User: The site on this sensory transduction regulator from Megamonas hypermegale mixes exposed hydrophobic side chains with charged and polar ones, across both strands and helix. How can a 76-residue minibinder cover the greasy parts while accommodating their polar neighbours?

Target: MNNKAAKFQEYLTANNITGFNHEEFSDEFHTVMFRSRIMIKGQEIPMAIILDDSIYRMIRIQLVSSVENTTEVVSYLNKLNAKYKSYKFYLTEQNNLILDSCIMGKDEDESEVIIAVLNNIIKQMQDEYSDLMHVVWSK

Starting binder: SPEDFDPSKFYTPEEFEAKKKFSKERWLELEPIVEEIEEAGLYGGVSEEEYEELREQKDDYKYSYLNFLNYEKEQQ

Predicted complex (target, then binder):
Amino acid sequence: MNNKAAKFQEYLTANNITGFNHEEFSDEFHTVMFRSRIMIKGQEIPMAIILDDSIYRMIRIQLVSSVENTTEVVSYLNKLNAKYKSYKFYLTEQNNLILDSCIMGKDEDESEVIIAVLNNIIKQMQDEYSDLMHVVWSK
Amino acid sequence: SPEDFDPSKFYTPEEFEAKKKFSKERWLELEPIVEEIEEAGLYGGVSEEEYEELREQKDDYKYSYLNFLNYEKEQQ
């Protein structure tokens, strides 16, 4: 397990956080993906914290699978991306709606920062989720 | 791959089915209530904020259910 992931696992254990499982990848950067679910407007949504040998820490949330209303959604996401500083929304090649937050740093243990940013995202999404879903699912 | 959000990595089959069922049931419980308020006019005698919150809850559960259906299609 890479050093950043090992520190994050220690943080989870020390704080009795039990909602994560992890997977180690045999890739160049020794990526570790910590998977959980978050609650936004009463809905459980897949979320991962992705840690590797780089200086980056990634929070990734998949809000919607296989968006069909792509033109209207992309236009709306541009508005959200202009509003918020610390994360971005986009559609993948498979039209999955993703929220990413990337935290750059050289410190081995930034677990408190990662969790603080995640909690802020969850709080802000309480305000944005319903309107975004209305755009996604309107036809 | 680390880029894929495979639903089977986030849910057991039992959890997935339970959450999908819960979302559908909540949607269908709220839908006639919201409809009755809308048909009564003037927010059915509740405040605008109370009506909007209830309608949003109903819609949020509907959209969650539809999203679980999309996750199922990705597994096909």

Expert: Comparing candidates with the running best, initially the starting binder, helps answer that. All structures and binding outcomes here are computed estimates, and none has been measured.

User: Is the candidate with phenylalanine 5 to methionine predicted to bind more strongly?

Expert: No, it appears comparable and is not kept. In the binder's opening loop, Phe5 lies against target Met33, Pro46, Met47, Ala48, Arg60 and Gln62. Methionine trades Met33 for Ile61 and retains the rest, suggesting that a flexible hydrophobic chain also suits this strand surface.

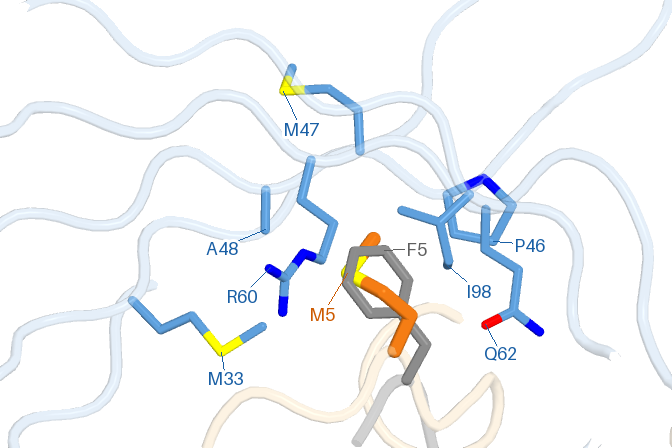
Phenylalanine 5 to methionine near target Met33, Pro46 and Arg60, with the old side chain gray, the new one orange and target residues blue. Dashes in these pictures mark polar contacts in a single prediction; the description keeps to bonds found in a majority of the models.

User: In which direction does glutamate 3 to aspartate push binding?

Expert: Nowhere, in the predictions. The shorter loop residue forms a salt bridge with target Arg60, which glutamate only grazes. Competition from water may limit its value, and the running best stands.

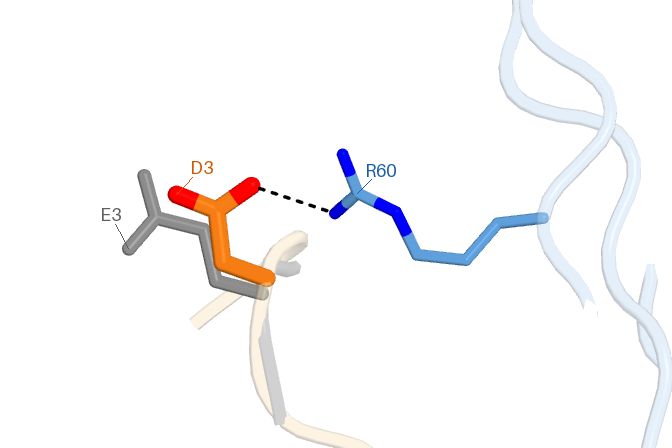
Glutamate 3 to aspartate beside target Arg60.

User: Choose one label for tyrosine 11 to serine: beneficial, detrimental or neutral.

Expert: Detrimental, with a large predicted loss. The loop's Tyr11 rests against target Arg37, which serine hardly reaches. An aromatic ring offers arginine a broad surface, and hydrogen bonds gained elsewhere apparently cannot replace it.

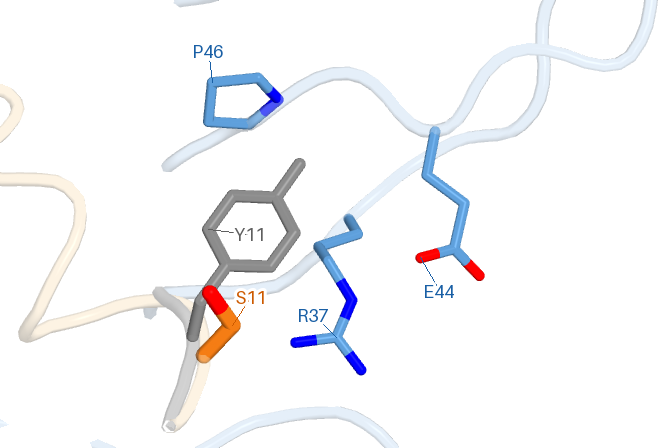
Tyrosine 11 to serine near target Arg37, Glu44 and Pro46.

User: Does phenylalanine 10 to methionine do anything to binding at all?

Expert: Yes, it weakens predicted binding. This loop position keeps its backbone hydrogen bond to target Arg37, but its packing shifts from Pro46 and Met47 toward Ser36 and Arg37. Leaving that hydrophobic pair probably costs it, so phenylalanine stays.

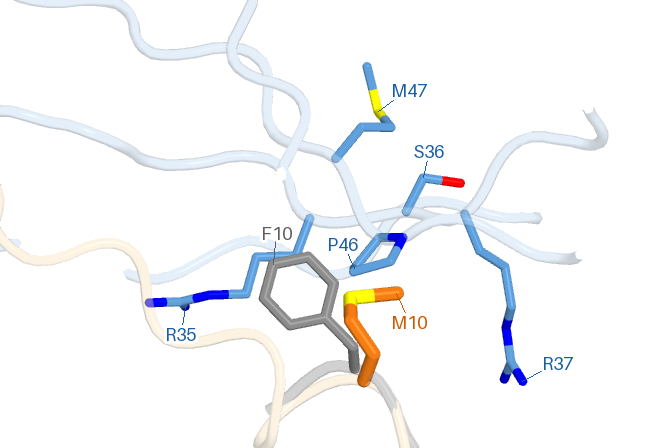
Phenylalanine 10 to methionine among target Arg35, Arg37, Pro46 and Met47.

User: How would binding shift with phenylalanine 5 to valine, serine 23 to histidine and tyrosine 63 to glycine?

Expert: It is expected to weaken greatly. Val5 gives up target Met33 and Ala48, while His23 in the first helix gains a hydrogen bond to target Gln43. In the second helix, Gly63 loses nearly all of tyrosine's contact with target Met133, His134 and Trp137. Glycine can also destabilize helices, but no single replacement can be blamed.

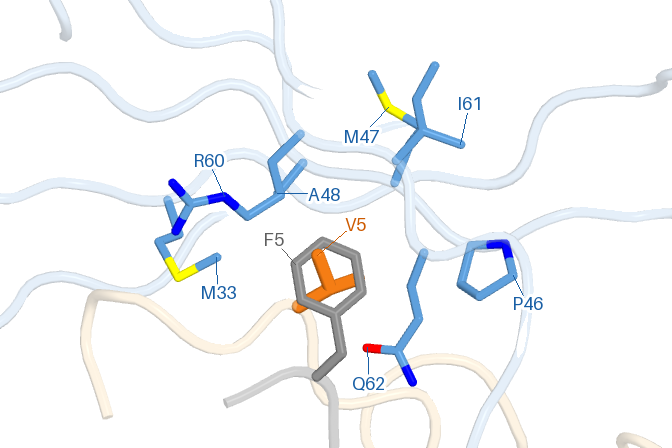
Phenylalanine 5 to valine near target Met33, Pro46 and Ala48.

User: Is the tyrosine 71 to methionine candidate worse at binding than the running best?

Expert: No, it is predicted to be better and becomes the running best. Tyr71, in the second helix, leans on target Ser65, whereas methionine only brushes it. Binder Glu74 also loses its hydrogen bond to that serine. These contacts do not explain the gain.

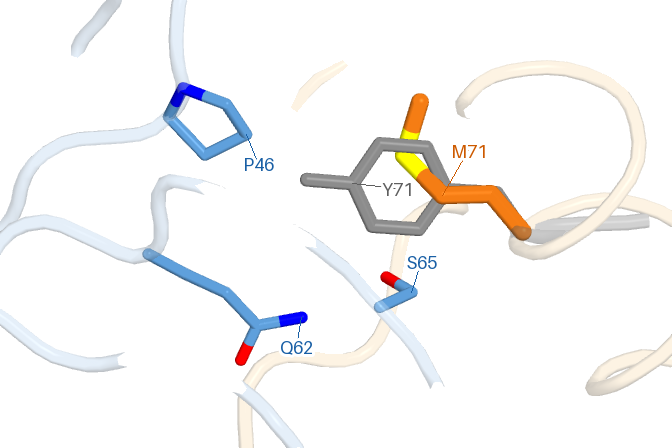
Tyrosine 71 to methionine near target Pro46, Gln62 and Ser65.

User: With Met71 carried forward, is phenylalanine 10 to lysine predicted to strengthen binding?

Expert: No, modelled binding is far weaker. Lysine holds no stable contact, abandoning target Arg35, Pro46 and Met47 and the backbone bond to Arg37. Its positive charge is probably unwelcome near those arginines.

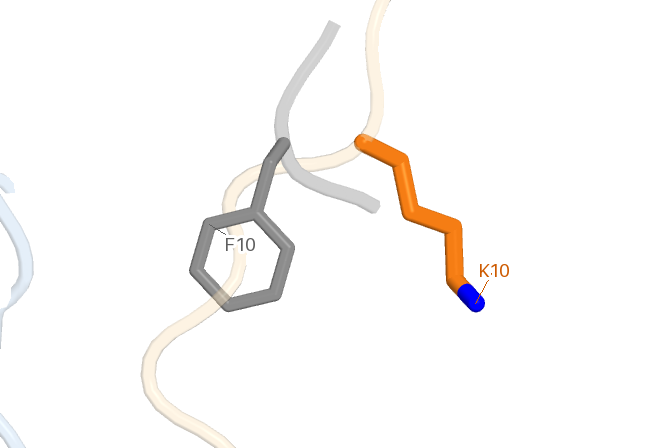
Phenylalanine 10 to lysine, with the old binder overlaid on the new pose.

User: Which way do phenylalanine 10 to tryptophan, serine 23 to aspartate and glutamate 56 to aspartate push binding?

Expert: Predicted binding stays put, so none is kept. Trp10 preserves the ring's packing and adds hydrogen bonds to the target backbone at Ser36 and Met47. Asp23 remains marginal, while the shorter Asp56, in the second helix, loses the salt bridge to target Lys41. Gains and losses may cancel.

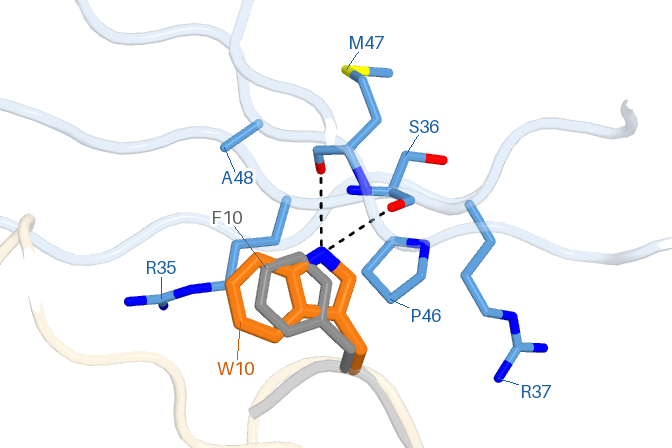
Phenylalanine 10 to tryptophan among target Arg35, Ser36, Pro46 and Met47.

User: Is glutamate 74 to glutamine beneficial, detrimental or neutral?

Expert: Neutral, by prediction. Near the end of the second helix, the amide hydrogen-bonds to target Ser65, Ser66 and Asn96, where glutamate makes little contact. These bonds may merely replace ones to water, and Glu74 stays.

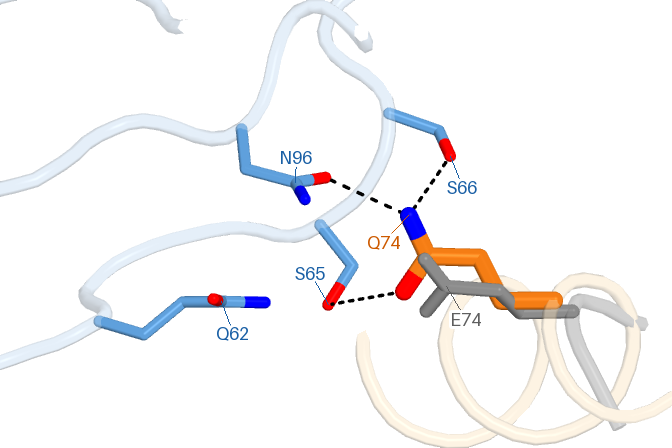
Glutamate 74 to glutamine near target Ser65, Ser66 and Asn96.

User: Does phenylalanine 10 to proline affect binding?

Expert: Yes, computed binding weakens. Proline lacks a backbone amide hydrogen, and the bond to target Arg37 disappears. Like methionine, it also leaves target Pro46 and Met47, which supports keeping an aromatic ring here.

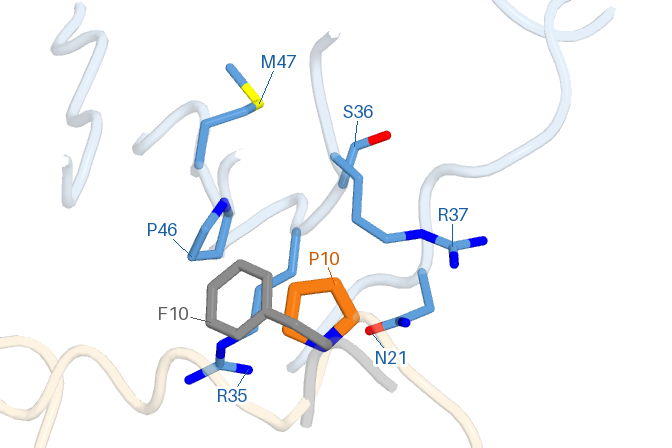
Phenylalanine 10 to proline near target Arg35, Arg37, Pro46 and Met47.

User: How would binding respond to tyrosine 63 to tryptophan, asparagine 67 to valine and glutamate 74 to aspartate?

Expert: It is not expected to shift, and the running best stands. Trp63 covers the same stretch of target helix plus Ser130, without the hydrogen bond to His134. Val67 loses the bond to target Ser65's backbone and most of its packing, while Asp74 bonds to target Ser65 and Ser66. In this combination, another aromatic residue seems acceptable at 63.

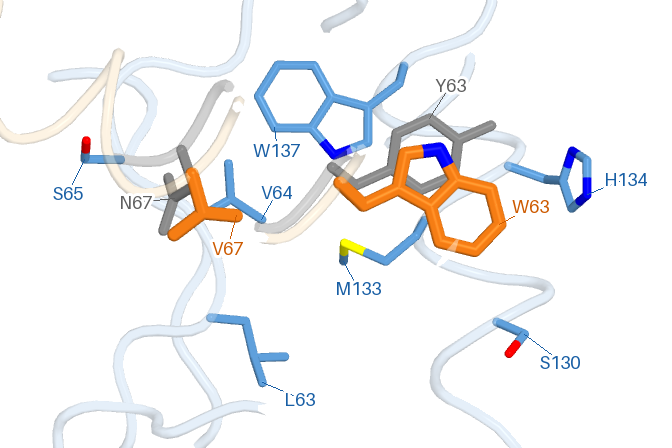
Tyrosine 63 to tryptophan and asparagine 67 to valine near target Val64, Met133, His134 and Trp137.

User: Does the proline 2 to tyrosine candidate bind worse than the running best?

Expert: No, it is predicted to be equivalent, and proline stays. Tyrosine gives up target Phe25 but adds a hydrogen bond to Thr31, apparently an even trade at this loop contact.

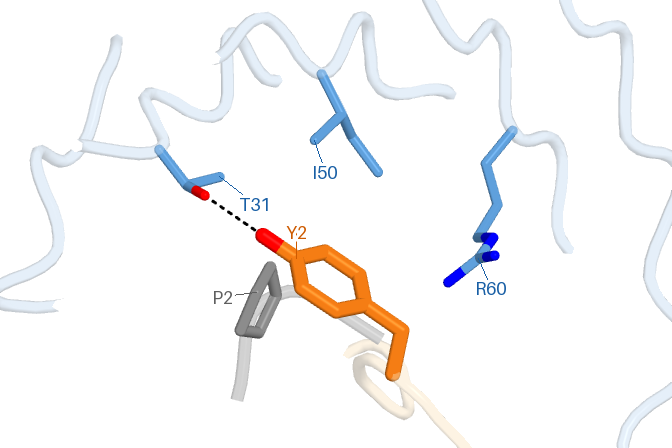
Proline 2 to tyrosine near target Thr31, Ile50 and Arg60, with the old binder overlaid on the new pose.

User: Is a candidate with lysine 9 to glycine, lysine 19 to leucine and aspartate 60 to leucine predicted to bind more strongly?

Expert: Yes, it appears stronger and becomes the running best. In the loop, Gly9 sacrifices a salt bridge to target Glu23, but removes a positive charge near Arg35 and makes a backbone hydrogen bond to Asn21. Leu19, in the first helix, still touches target Glu44 without the salt bridge. Leu60, in the second, exchanges a hydrogen bond to target Ser130 for wider packing across Lys41, Gln43, Tyr129, Ser130 and Met133. Better burial and less repulsion are plausible reasons, though the replacements cannot be credited separately.

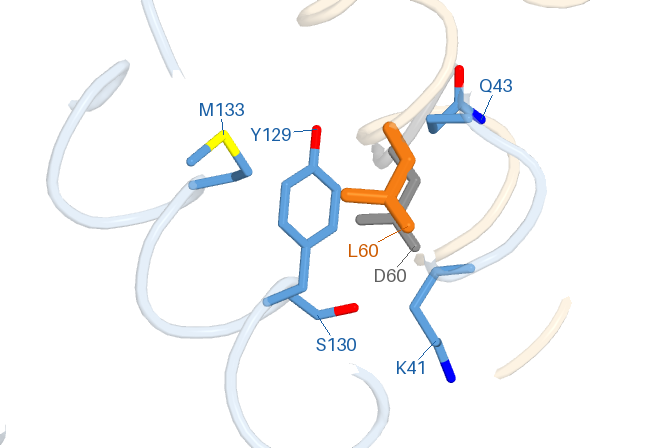
Aspartate 60 to leucine among target Lys41, Gln43, Tyr129, Ser130 and Met133.

User: From there, in which direction do glycine 9 to leucine, tyrosine 61 to phenylalanine and tyrosine 63 to glutamate push binding?

Expert: Sharply downward, in the predictions. Leu9 swaps the bond to target Asn21 for contact with Arg35, and binder Phe61 and Leu60 both loosen from target Gln43. Glu63 loses target His134 and puts a charge against Met133 and Trp137. Both candidates lacking a ring at 63 fare badly, which suggests it matters, although each carries other replacements.

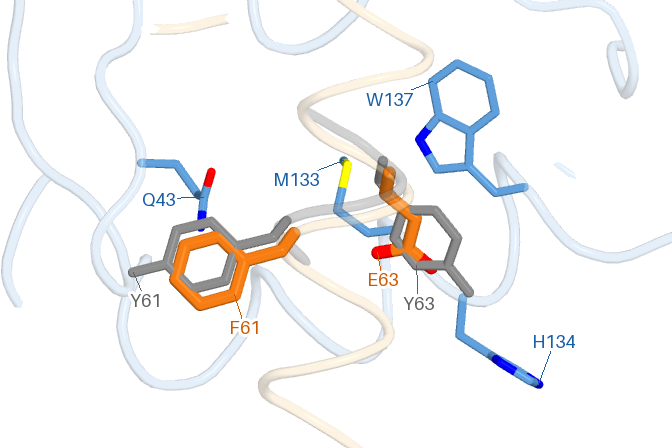
Tyrosine 63 to glutamate and tyrosine 61 to phenylalanine near target Gln43, Met133, His134 and Trp137.

User: Which label fits serine 1 to glycine: beneficial, detrimental or neutral?

Expert: Neutral, as modelled. Either terminal residue only skims target Phe25, so there seems little to gain or lose. Serine stays.

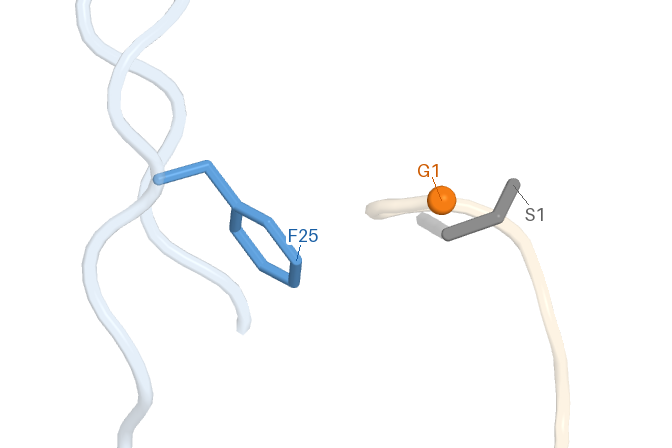
Serine 1 to glycine beside target Phe25.

User: Does glutamate 15 to tryptophan do anything to binding?

Expert: Not really, it is predicted to be neutral and is not kept. This first-helix position loses its salt bridge to target Arg37, but packing and a hydrogen bond with Glu44 may compensate.

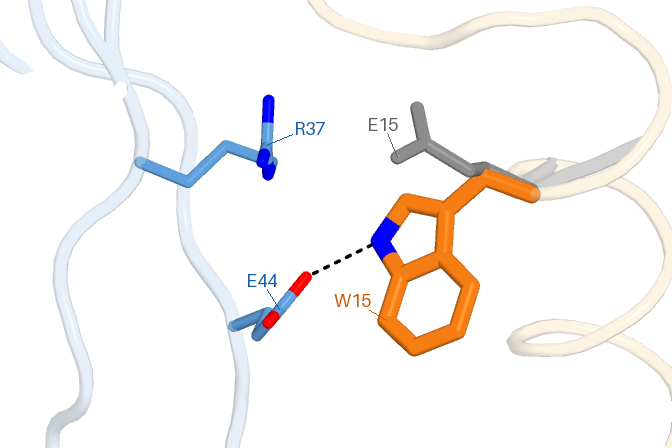
Glutamate 15 to tryptophan near target Arg37 and Glu44.

User: How would binding shift with phenylalanine 5 to methionine, leucine 60 to asparagine and glutamate 74 to glutamine?

Expert: No shift is predicted, and the running best stands. Met5 again trades target Met33 for Ile61, and Gln74 adds a bond to target Asn96. Asn60 covers less than leucine but restores the hydrogen bond to target Ser130, so a hydrophobic residue may not be essential there.

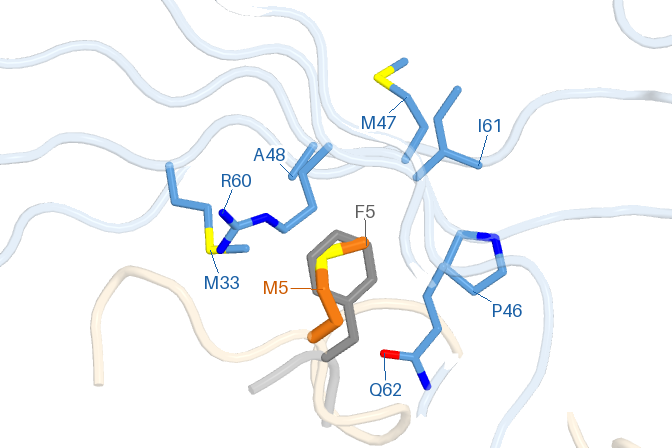
Phenylalanine 5 to methionine near target Met33, Pro46 and Ile61.

User: Is a candidate with glycine 9 to lysine, glutamate 39 to alanine and leucine 66 to lysine worse than the running best?

Expert: No, its computed binding is equivalent, and it is not carried forward. Lys9 regains both the salt bridge to target Glu23 and the like-charge encounter with Arg35. Position 39 has no lasting target contact either way, and Lys66 still lies on target Trp137, probably through its hydrocarbon stem. This cautions against crediting Gly9 alone for the earlier gain.

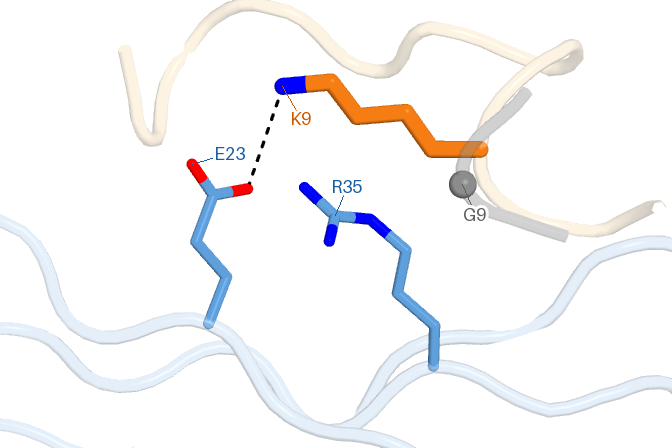
Glycine 9 to lysine near target Glu23 and Arg35.

User: Which candidate is best overall?

Expert: The one combining Gly9, Leu19, Leu60 and Met71, predicted to bind far better than the start: SPEDFDPSGFYTPEEFEALKKFSKERWLELEPIVEEIEEAGLYGGVSEEEYEELREQKDLYKYSYLNFLNMEKEQQ

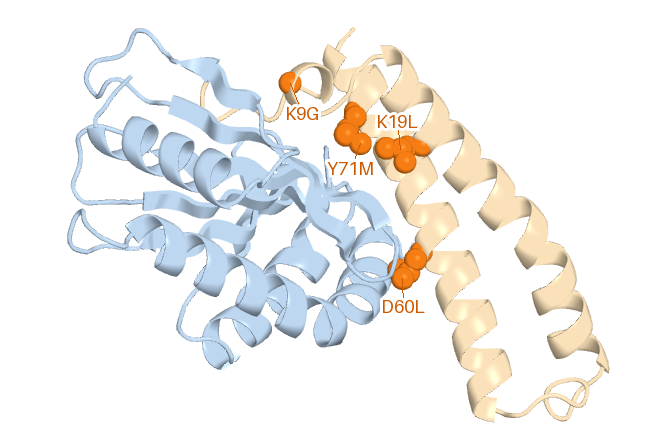
The whole final complex, with the target pale blue, the binder pale orange and side chains that differ from the start as orange spheres.

User: What does this target want from a binder?

Expert: The predictions most clearly favor aromatic residues in the binder's loop: Phe10, or possibly tryptophan, reaching target Pro46 and Met47, and Tyr11 against target Arg37. Position 5 accepts phenylalanine or methionine. Combined replacements suggest an aromatic residue at 63, over target Met133, His134 and Trp137, and an uncharged one at 60. Methionine is favored over tyrosine at 71 for unclear reasons, and Gly9 and Leu19 are supported as a set with Leu60.

The predictions argue against lysine, proline or methionine at 10, serine at 11, and probably glycine or glutamate at 63. Extra polar bonds from positions 2, 3 and 74 bring no predicted gain, so preserving the aromatic packing comes first.